The starting design is an 84-residue minibinder set against the molecular chaperone Tir from Burkholderiaceae, possibly a single domain of it. All structures and binding effects here are predictions, and none has been measured.

Target: MNVSKGFKDAFDRLIGEFGASIGIPDLEFDEDGLCHIRIDDSYPITFRRDDERYRLSTIGLISDSLPASLDSDFVHDILVANIAPLREDGPAIGVEPTSGTVVLYRNVPLSNLDMHSFQQMLGNFIELQKSWVDRFLEQPFRAV

Starting design: RVRPLKLEAYSSEEPPEALRRRVRAAYLEQEREEGEEPLSEEELEANVERFMRGVRRDNALLNFNRRFFGLKPREKIWYDIPRS

Co-folded model of the target and the binder:
């Protein structure tokens, strides 16, 4: 059993250094290994430490529910975008089957993250999250 | 008009109706304490509703995390990242 000392220390160092760099000195993972941030009061993101796989998960809300119908071209674009994790260089879109909640997520091995690469990863993630939020807001909703 | 609200914490487990009442009260207290020009009733309700839409959005992600990772309900802290 990994007792979290080595992995927790590196995760805690990363999130703590990030917090210091943006003026939030108390930024930390909670007891469930989650850290919730809100960008521009509009884009909620959760960081999750995964000690078992030694990776950081970044999870951003796209939509609280899946639209009742999706344009076929939009579905195609989602599938095209979702190839990115095969190359390990991009995030993917997922839908939680129970609620229809739509998220953007990205898993990065912690060994690949320092402060520079973390900030670059997060910046790219936020940019894409904003784009998908806008595109999902443009989709028609139909009650059935 | 849109007015920012300084509400320091709330729980994803707080009943939405109770939170809405607390948010409304917090707007009125902020007016008194900070000398802000009073919102009309229509403006106040629009601001409260906008805040509550944000709460529902935030709670969708918290509930996703809880369900997807098998976590028990907990009060959660949000860290607001300021515009640079």
């Amino acid at each position: 059993m990994n007792v979290s000392k080595g992995f927790k220390d590196a995760f805690d160092r990363l999130i703590g250094e990030f917090g210091a760099s943006i003026g939030i000195p108390d930024l930390e993972f909670d007891e469930d290994g989650l850290c919730h941030i809100r960008i521009d009061d509009s884009y909620p993101i959760t960081f999750r430490r995964d000690d078992e796989r030694y990776r950081l998960s970044t999870i951003g809300l796209i939509s609280d529910s899946l639209p009742a119908s999706l344009d076929s071209d939009f579905v195609h674009d989602i599938l095209v975008a979702n190839i990115a994790p095969l190359r390990e260089d991009g995030p993917a879109i997922g839908v939680e089957p129970t609620s229809g909640t739509v998220v953007l997520y990205r898993n990065v091995p912690l060994s690949n993250l320092d402060m520079h690469s973390f900030q670059q990863m997060l910046g790219n993630f936020i940019e894409l999250q904003k784009s998908w939020v806008d595109r999902f807001l443009e989709q028609p909703f139909r009650a059935v | 008009r849109v007015r920012p609200l300084k509400l320091e914490a709330y729980s994803s487990e707080e009943p939405p109706e109770a939170l809405r009442r607390r948010v409304r009260a917090a707007y009125l207290e902020q007016e008194r304490e900070e000398g802000e020009e009073p919102l009309s009733e229509e403006e106040l309700e629009a601001n409260v509703e906008r805040f509550m839409r944000g709460v529902r959005r935030d709670n969708a992600l918290l509930n996703f995390n809880r369900r997807f990772f098998g976590l028990k309900p907990r009060e959660k802290i949000w860290y607001d990242i300021p515009r640079s």

The binder lays its second helix across the target's sheet, with L61, F64, N65 and F69 facing down. Its second strand pairs with the target strand carrying H36 and R38. Between the two, the binder's R74 and K76 reach an acidic target loop, D30 to D32.

## Round 1: L61A, K76R, I77V

If L61A, K76R and I77V are made, the binder is predicted to bind far worse. Binder L61 had rested on the target's P44, I45 and L61, K76 had paired with D30 and D32, and I77 had grazed H36. The variant finds no reliable pose. Alanine may leave a cavity, but the three effects cannot be separated.

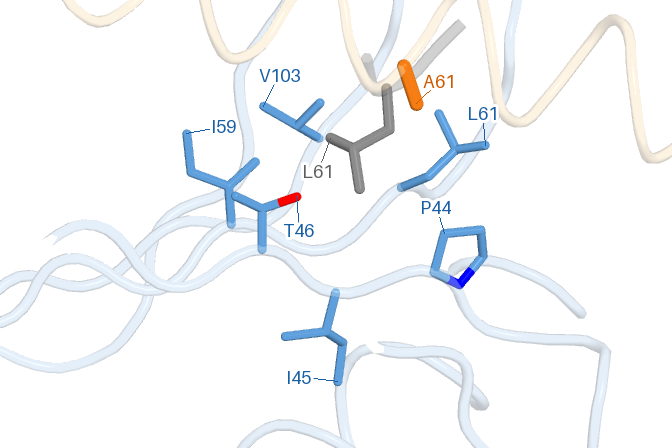
L61A near target P44, I45 and L61, with the old side chain gray, the new one orange and target residues blue. Only one of the repeated predictions is pictured each time, with dashes for its possible hydrogen bonds; the description keeps to bonds found in a majority of the models.

## Round 2: F64Y

The binder bearing F64Y is predicted to engage the target about as tightly as the working design does. Tyrosine keeps phenylalanine's contacts with target I59, E96 and V103 and adds Y105. The site appears to tolerate the hydroxyl without rewarding it, and F64 stays.

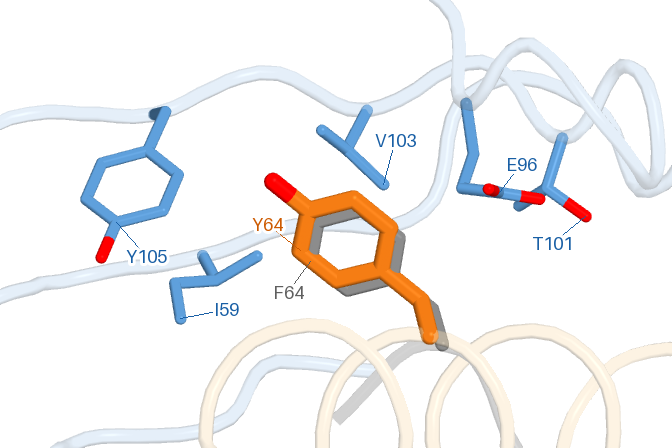
F64Y among target I59, E96, V103 and Y105.

## Round 3: N65S

N65S probably impairs binding. Asparagine lay against target L34 and T46 and hydrogen-bonded to T46, whereas serine only brushes T46 and I59. The pose shifts, and binder K76 loses its salt bridges. Serine seems too short to hold this part of the helix in place.

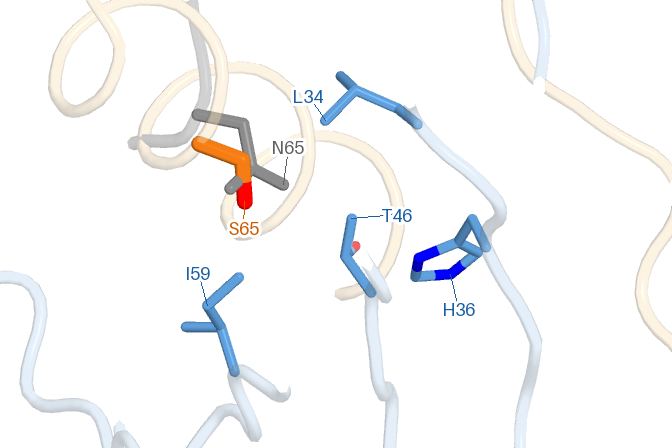
N65S beside target L34, T46 and I59.

## Round 4: F64Y, R74L, R83K

The binder bearing F64Y, R74L and R83K falls far below the working design in predicted binding. Y64 keeps the old ring's contacts, and K83, like R83, only skims target D40. Leucine at 74, however, forfeits salt bridges to target E31 and D32. Since F64Y alone is neutral, that loss is the likeliest cause.

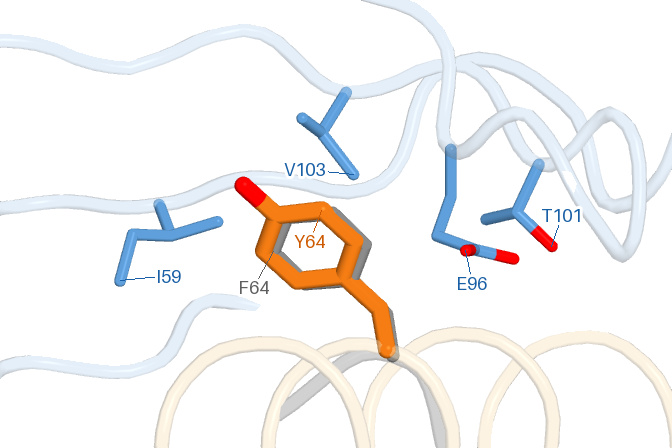
F64Y with target I59, E96 and V103.

## Round 5: L61F, L71R, D80A

The bottom line on L61F, L71R and D80A is poorer predicted binding. Phenylalanine extends leucine's reach to target I59, G60 and V103, but the pose shifts. R71 keeps target D32 and loses L34, while A80 gives up a salt bridge to R38. A wider footprint at one position does not guarantee a better interface.

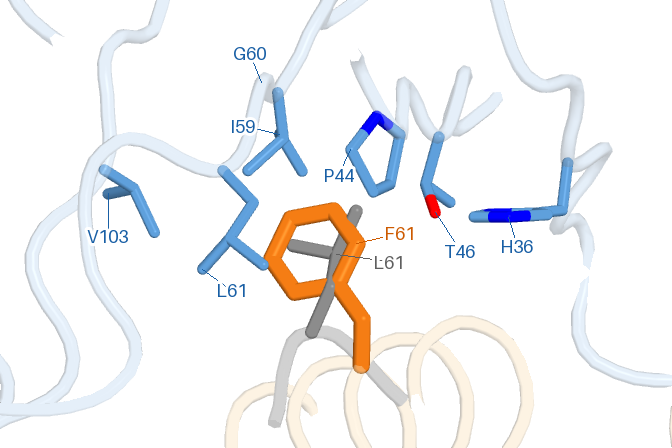
L61F near target P44, I59, G60, L61 and V103.

## Round 6: D80Y

With D80Y, the binder's predicted hold on the target tightens greatly. Aspartate paired with target R38 but also sat near the like-charged D41. Tyrosine lies against target I24 and L27, and its backbone hydrogen-bonds to H36 and R38. Those contacts previously belonged to binder Y79, suggesting that the strand has slipped by one residue. Nonpolar burial and relief of repulsion may outweigh the lost salt bridge. D80Y enters the working design.

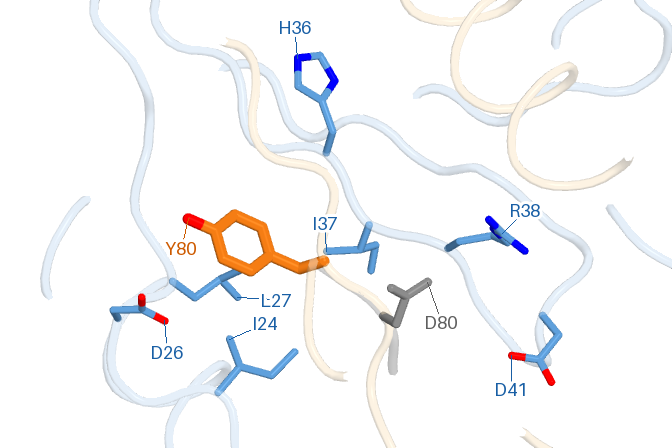
D80Y with target I24, L27, H36, R38 and D41.

## Round 7: L7R, N65L, R83L

If L7R, N65L and R83L are made, binding is expected to weaken. R7 gains a salt bridge to target D26, and L83 gains contact with I39 and a backbone hydrogen bond to D40. Leucine at 65 still touches target T46 but, like serine, loses the hydrogen bond, which may cost more than the others add.

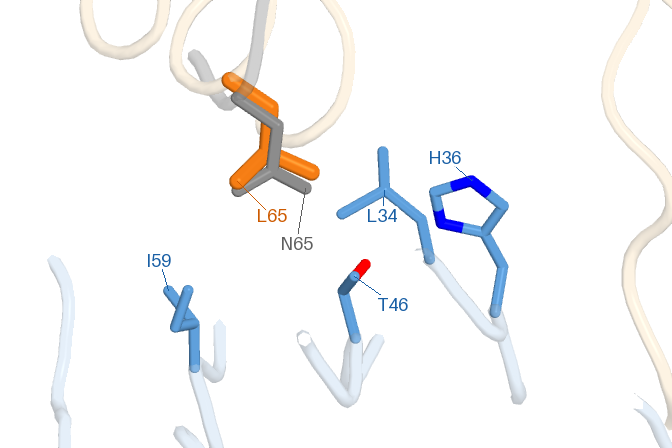
N65L near target L34, H36 and T46.

## Round 8: I77D

The binder bearing I77D is predicted to engage the target far less tightly than the working design does. Isoleucine only grazed target D30 and H36, and aspartate makes no lasting contact, so contacts explain little. Aspartate is a poor strand former and brings negative charge toward an acidic loop; either could matter.

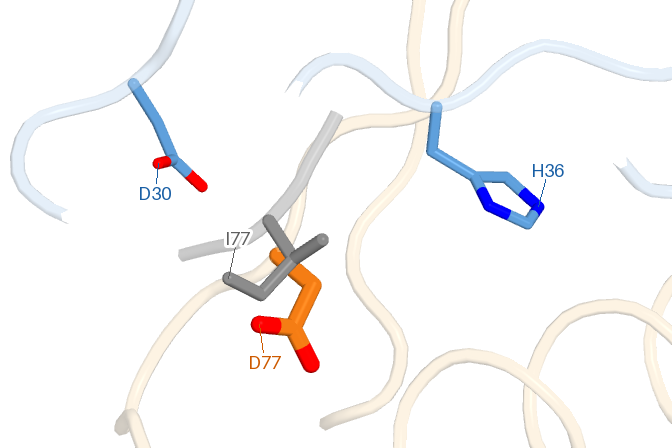
I77D beside target D30 and H36.

## Round 9: R50Q, L61K, I81M

R50Q, L61K and I81M together probably impair binding severely. Binder R50 had paired with target D41, L61 had filled the patch around P44, I45 and I59, and I81 had touched R38. No dependable pose remains. A charge on a nonpolar patch is a plausible culprit, though this round cannot isolate it.

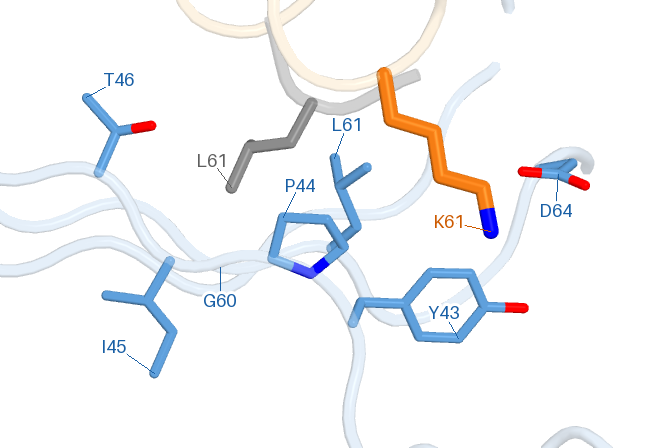
L61K near target P44, I45, T46 and L61.

## Round 10: D58S, P82G, R83L

The binder bearing D58S, P82G and R83L outperforms the working design in predicted binding. S58 surrenders a salt bridge to target R38, and G82 gives up proline's contacts with I22 and I24. L83, replacing a loosely engaged arginine, meets target I39 and hydrogen-bonds through its backbone to D40. Binder L7 and Y10 also gain contacts.

Binder Y79 and I81 now pair with the target strand, and Y80 lies against R38 and D40, suggesting a return to the original register. All three mutations are kept, with the credit undivided.

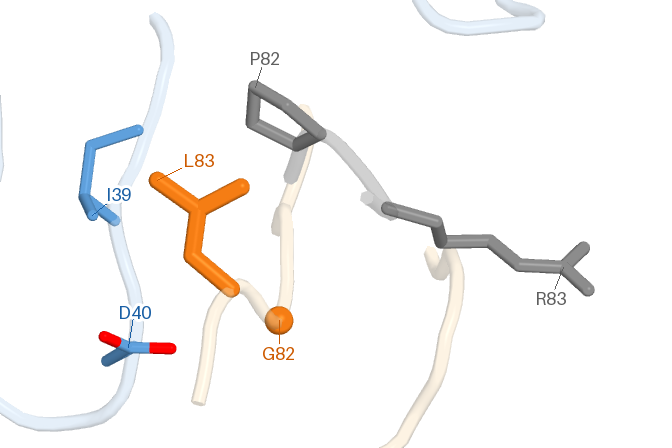
R83L and P82G near target I39 and D40, with the old binder laid onto the new pose.

## Round 11: R57K, L61K, I81K

For R57K, L61K and I81K, the verdict is much poorer predicted binding. Binder R57 had hydrogen-bonded to the target backbone at S42, L61 and I62, an arrangement lysine's single amino group would struggle to copy. The other lysines replace nonpolar anchors, including I81 against target I22, I24, I37 and I39. The variant has no trustworthy pose.

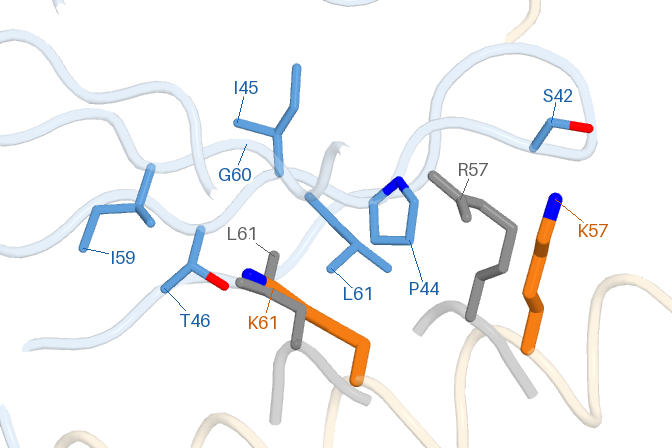
L61K and R57K near target S42, P44, I45 and L61.

## Round 12: F68K, R74E, Y80E

With F68K, R74E and Y80E, the predicted hold loosens. K68 loses a faint contact with target E96. E74 trades salt bridges to the acidic loop for a like charge beside D32. E80 pairs with target R38 but sits close to D41, recreating the original aspartate's conflict. Both glutamates plausibly suffer from their acidic neighbors.

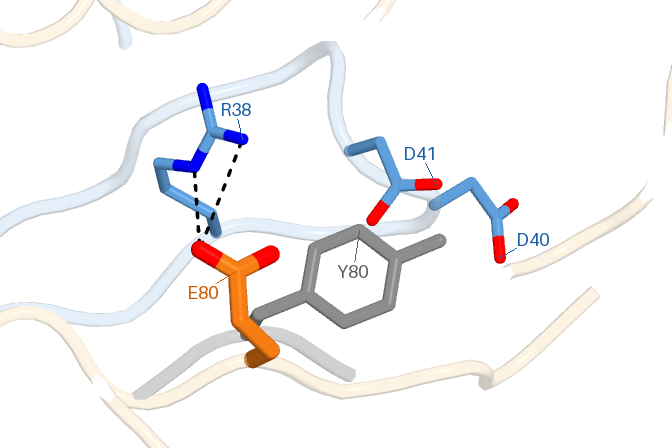
Y80E with target R38, D40 and D41.

## Round 13: Y10A, K76R, Y79S

If Y10A, K76R and Y79S are made, the binder is expected to bind far worse. A10 loses a hydrogen bond to target R38, and R76, despite keeping its charge, loses the salt bridges to D30 and D32. S79 loses both the ring's contacts with target I24 and L27 and the backbone pairing with H36 and R38. The tyrosine may help seat the strand, though the losses are entangled.

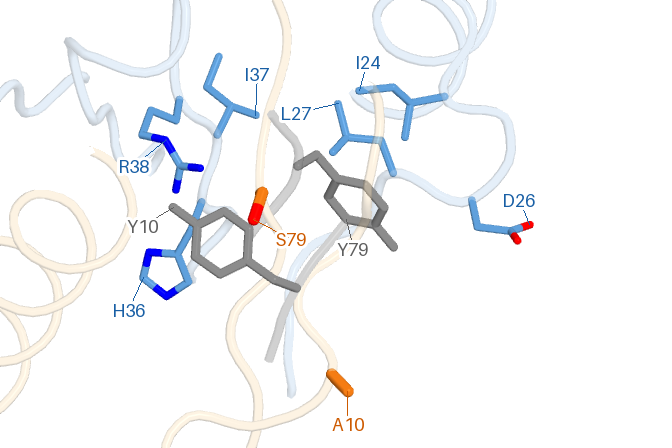
Y79S and Y10A near target I24, L27, H36 and R38.

## Round 14: E49R, G54R, R67T

The binder bearing E49R, G54R and R67T is predicted to grip far less tightly than the working design does. Position 49 stays clear of the target. R54 pairs with target D41 but puts bulk and positive charge against R38, where glycine had hardly intruded. T67 loses the salt bridge to target E96 and hydrogen bonds to S99 and T101. Either of the last two changes could be responsible.

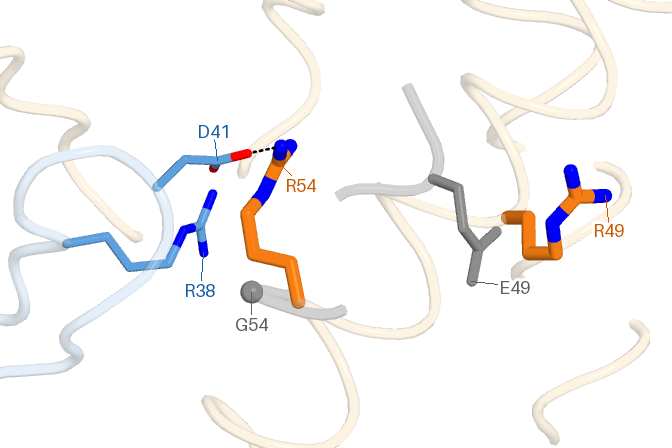
G54R and E49R, shown with target R38 and D41.

## Round 15: L61K

L61K on its own probably weakens binding. Lysine still lies along target P44, I59 and L61 and adds a hydrogen bond to T46, but loses I45. That bond seems insufficient to pay for burying a charge. The drop is smaller than in rounds 9 and 11, suggesting that the accompanying mutations contributed there.

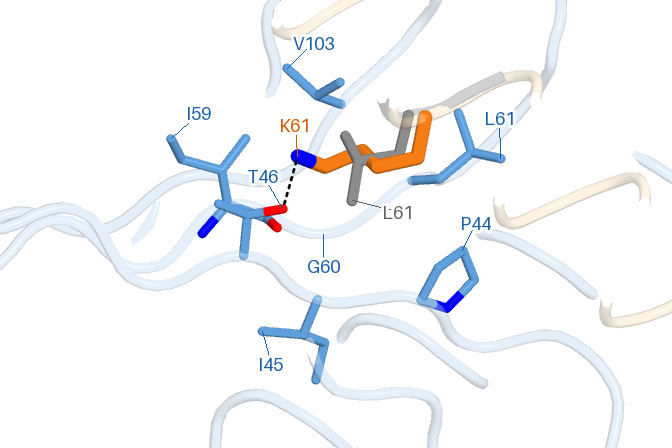
L61K among target P44, I45, T46, I59 and L61.

## Round 16: L7R, A9R, A60I

The binder bearing L7R, A9R and A60I surpasses the working design in predicted binding. R7 keeps leucine's contact with target I24 and hydrogen-bonds to the backbone of I22, while R9 comes just within reach of D26. I60 extends alanine's contact with target L61 to D64, and binder Y79 gains a hydrogen bond to D26. These additions at the rim may work together, and all three are carried forward.

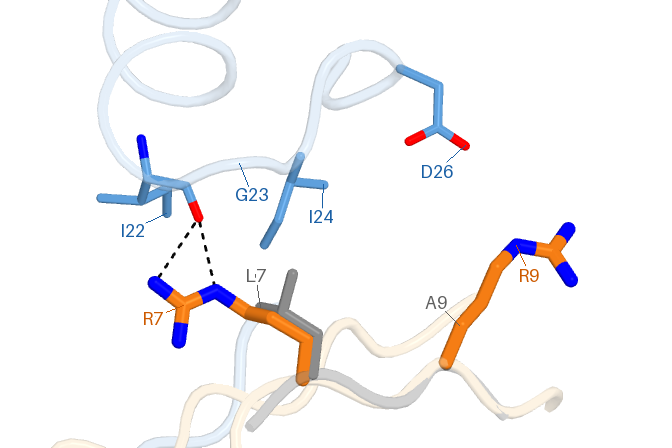
L7R and A9R near target I22, G23, I24 and D26.

## Round 17: R57L, F64I, N65Q

The net result of R57L, F64I and N65Q is poorer predicted binding. L57 preserves arginine's nonpolar contacts but cannot supply its hydrogen bonds to the target backbone. I64 loses target V103, while Q65 retains the hydrogen bond to T46. The first two changes are therefore the stronger suspects.

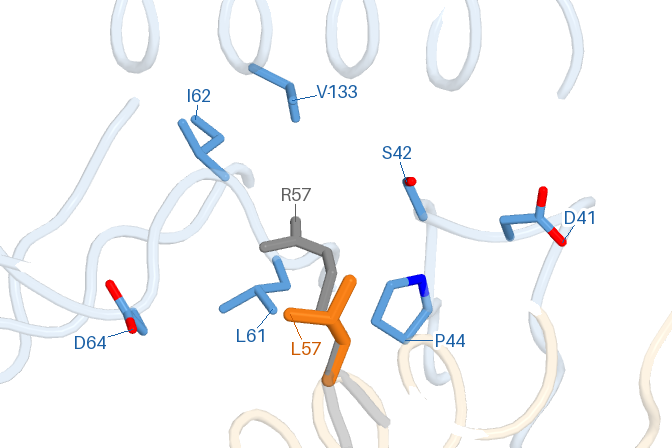
R57L near target S42, P44, L61 and I62.

## What the target wants

The best design is that of round 16, carrying L7R, A9R, D58S, A60I, D80Y, P82G and R83L. It is predicted to bind far better than the start, with a confidently modelled interface.

Final design: RVRPLKRERYSSEEPPEALRRRVRAAYLEQEREEGEEPLSEEELEANVERFMRGVRRSNILLNFNRRFFGLKPREKIWYYIGLS

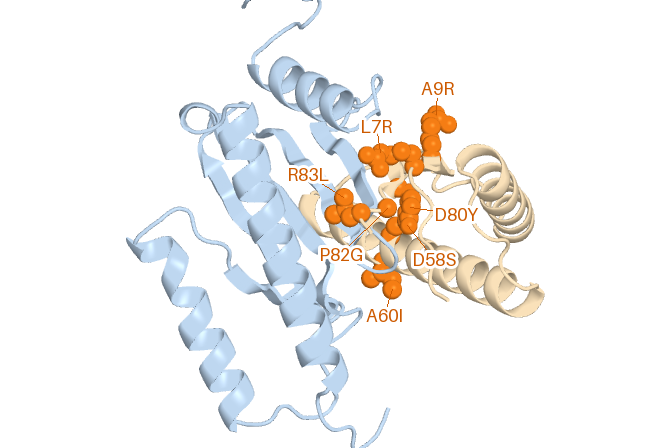
The final complex, with the target pale blue, the binder pale orange and side chains changed from the start as orange spheres.

On the binder's helix, the predictions favor leucine at 61 against target P44, I45 and I59, an aromatic ring at 64, and a side chain at 65 that can hydrogen-bond to T46. Flanking arginines at 57 and 67 serve the target's backbone and E96. In the loop, R74 and K76 complement the acidic D30 to D32.

On the binder's strand, they favor backbone pairing around target R38, supported by bulky, uncharged Y79, Y80 and I81. D80Y is the only gain isolated to one mutation; R7, I60 and L83 add contacts within favorable combinations.

The predictions argue against charge at binder position 61, serine at 65 and aspartate at 77. More tentatively, they disfavor acids at 74 and 80 and a large cation at 54. A salt bridge to target R38 appears to be worth little when it also brings a like charge near D41.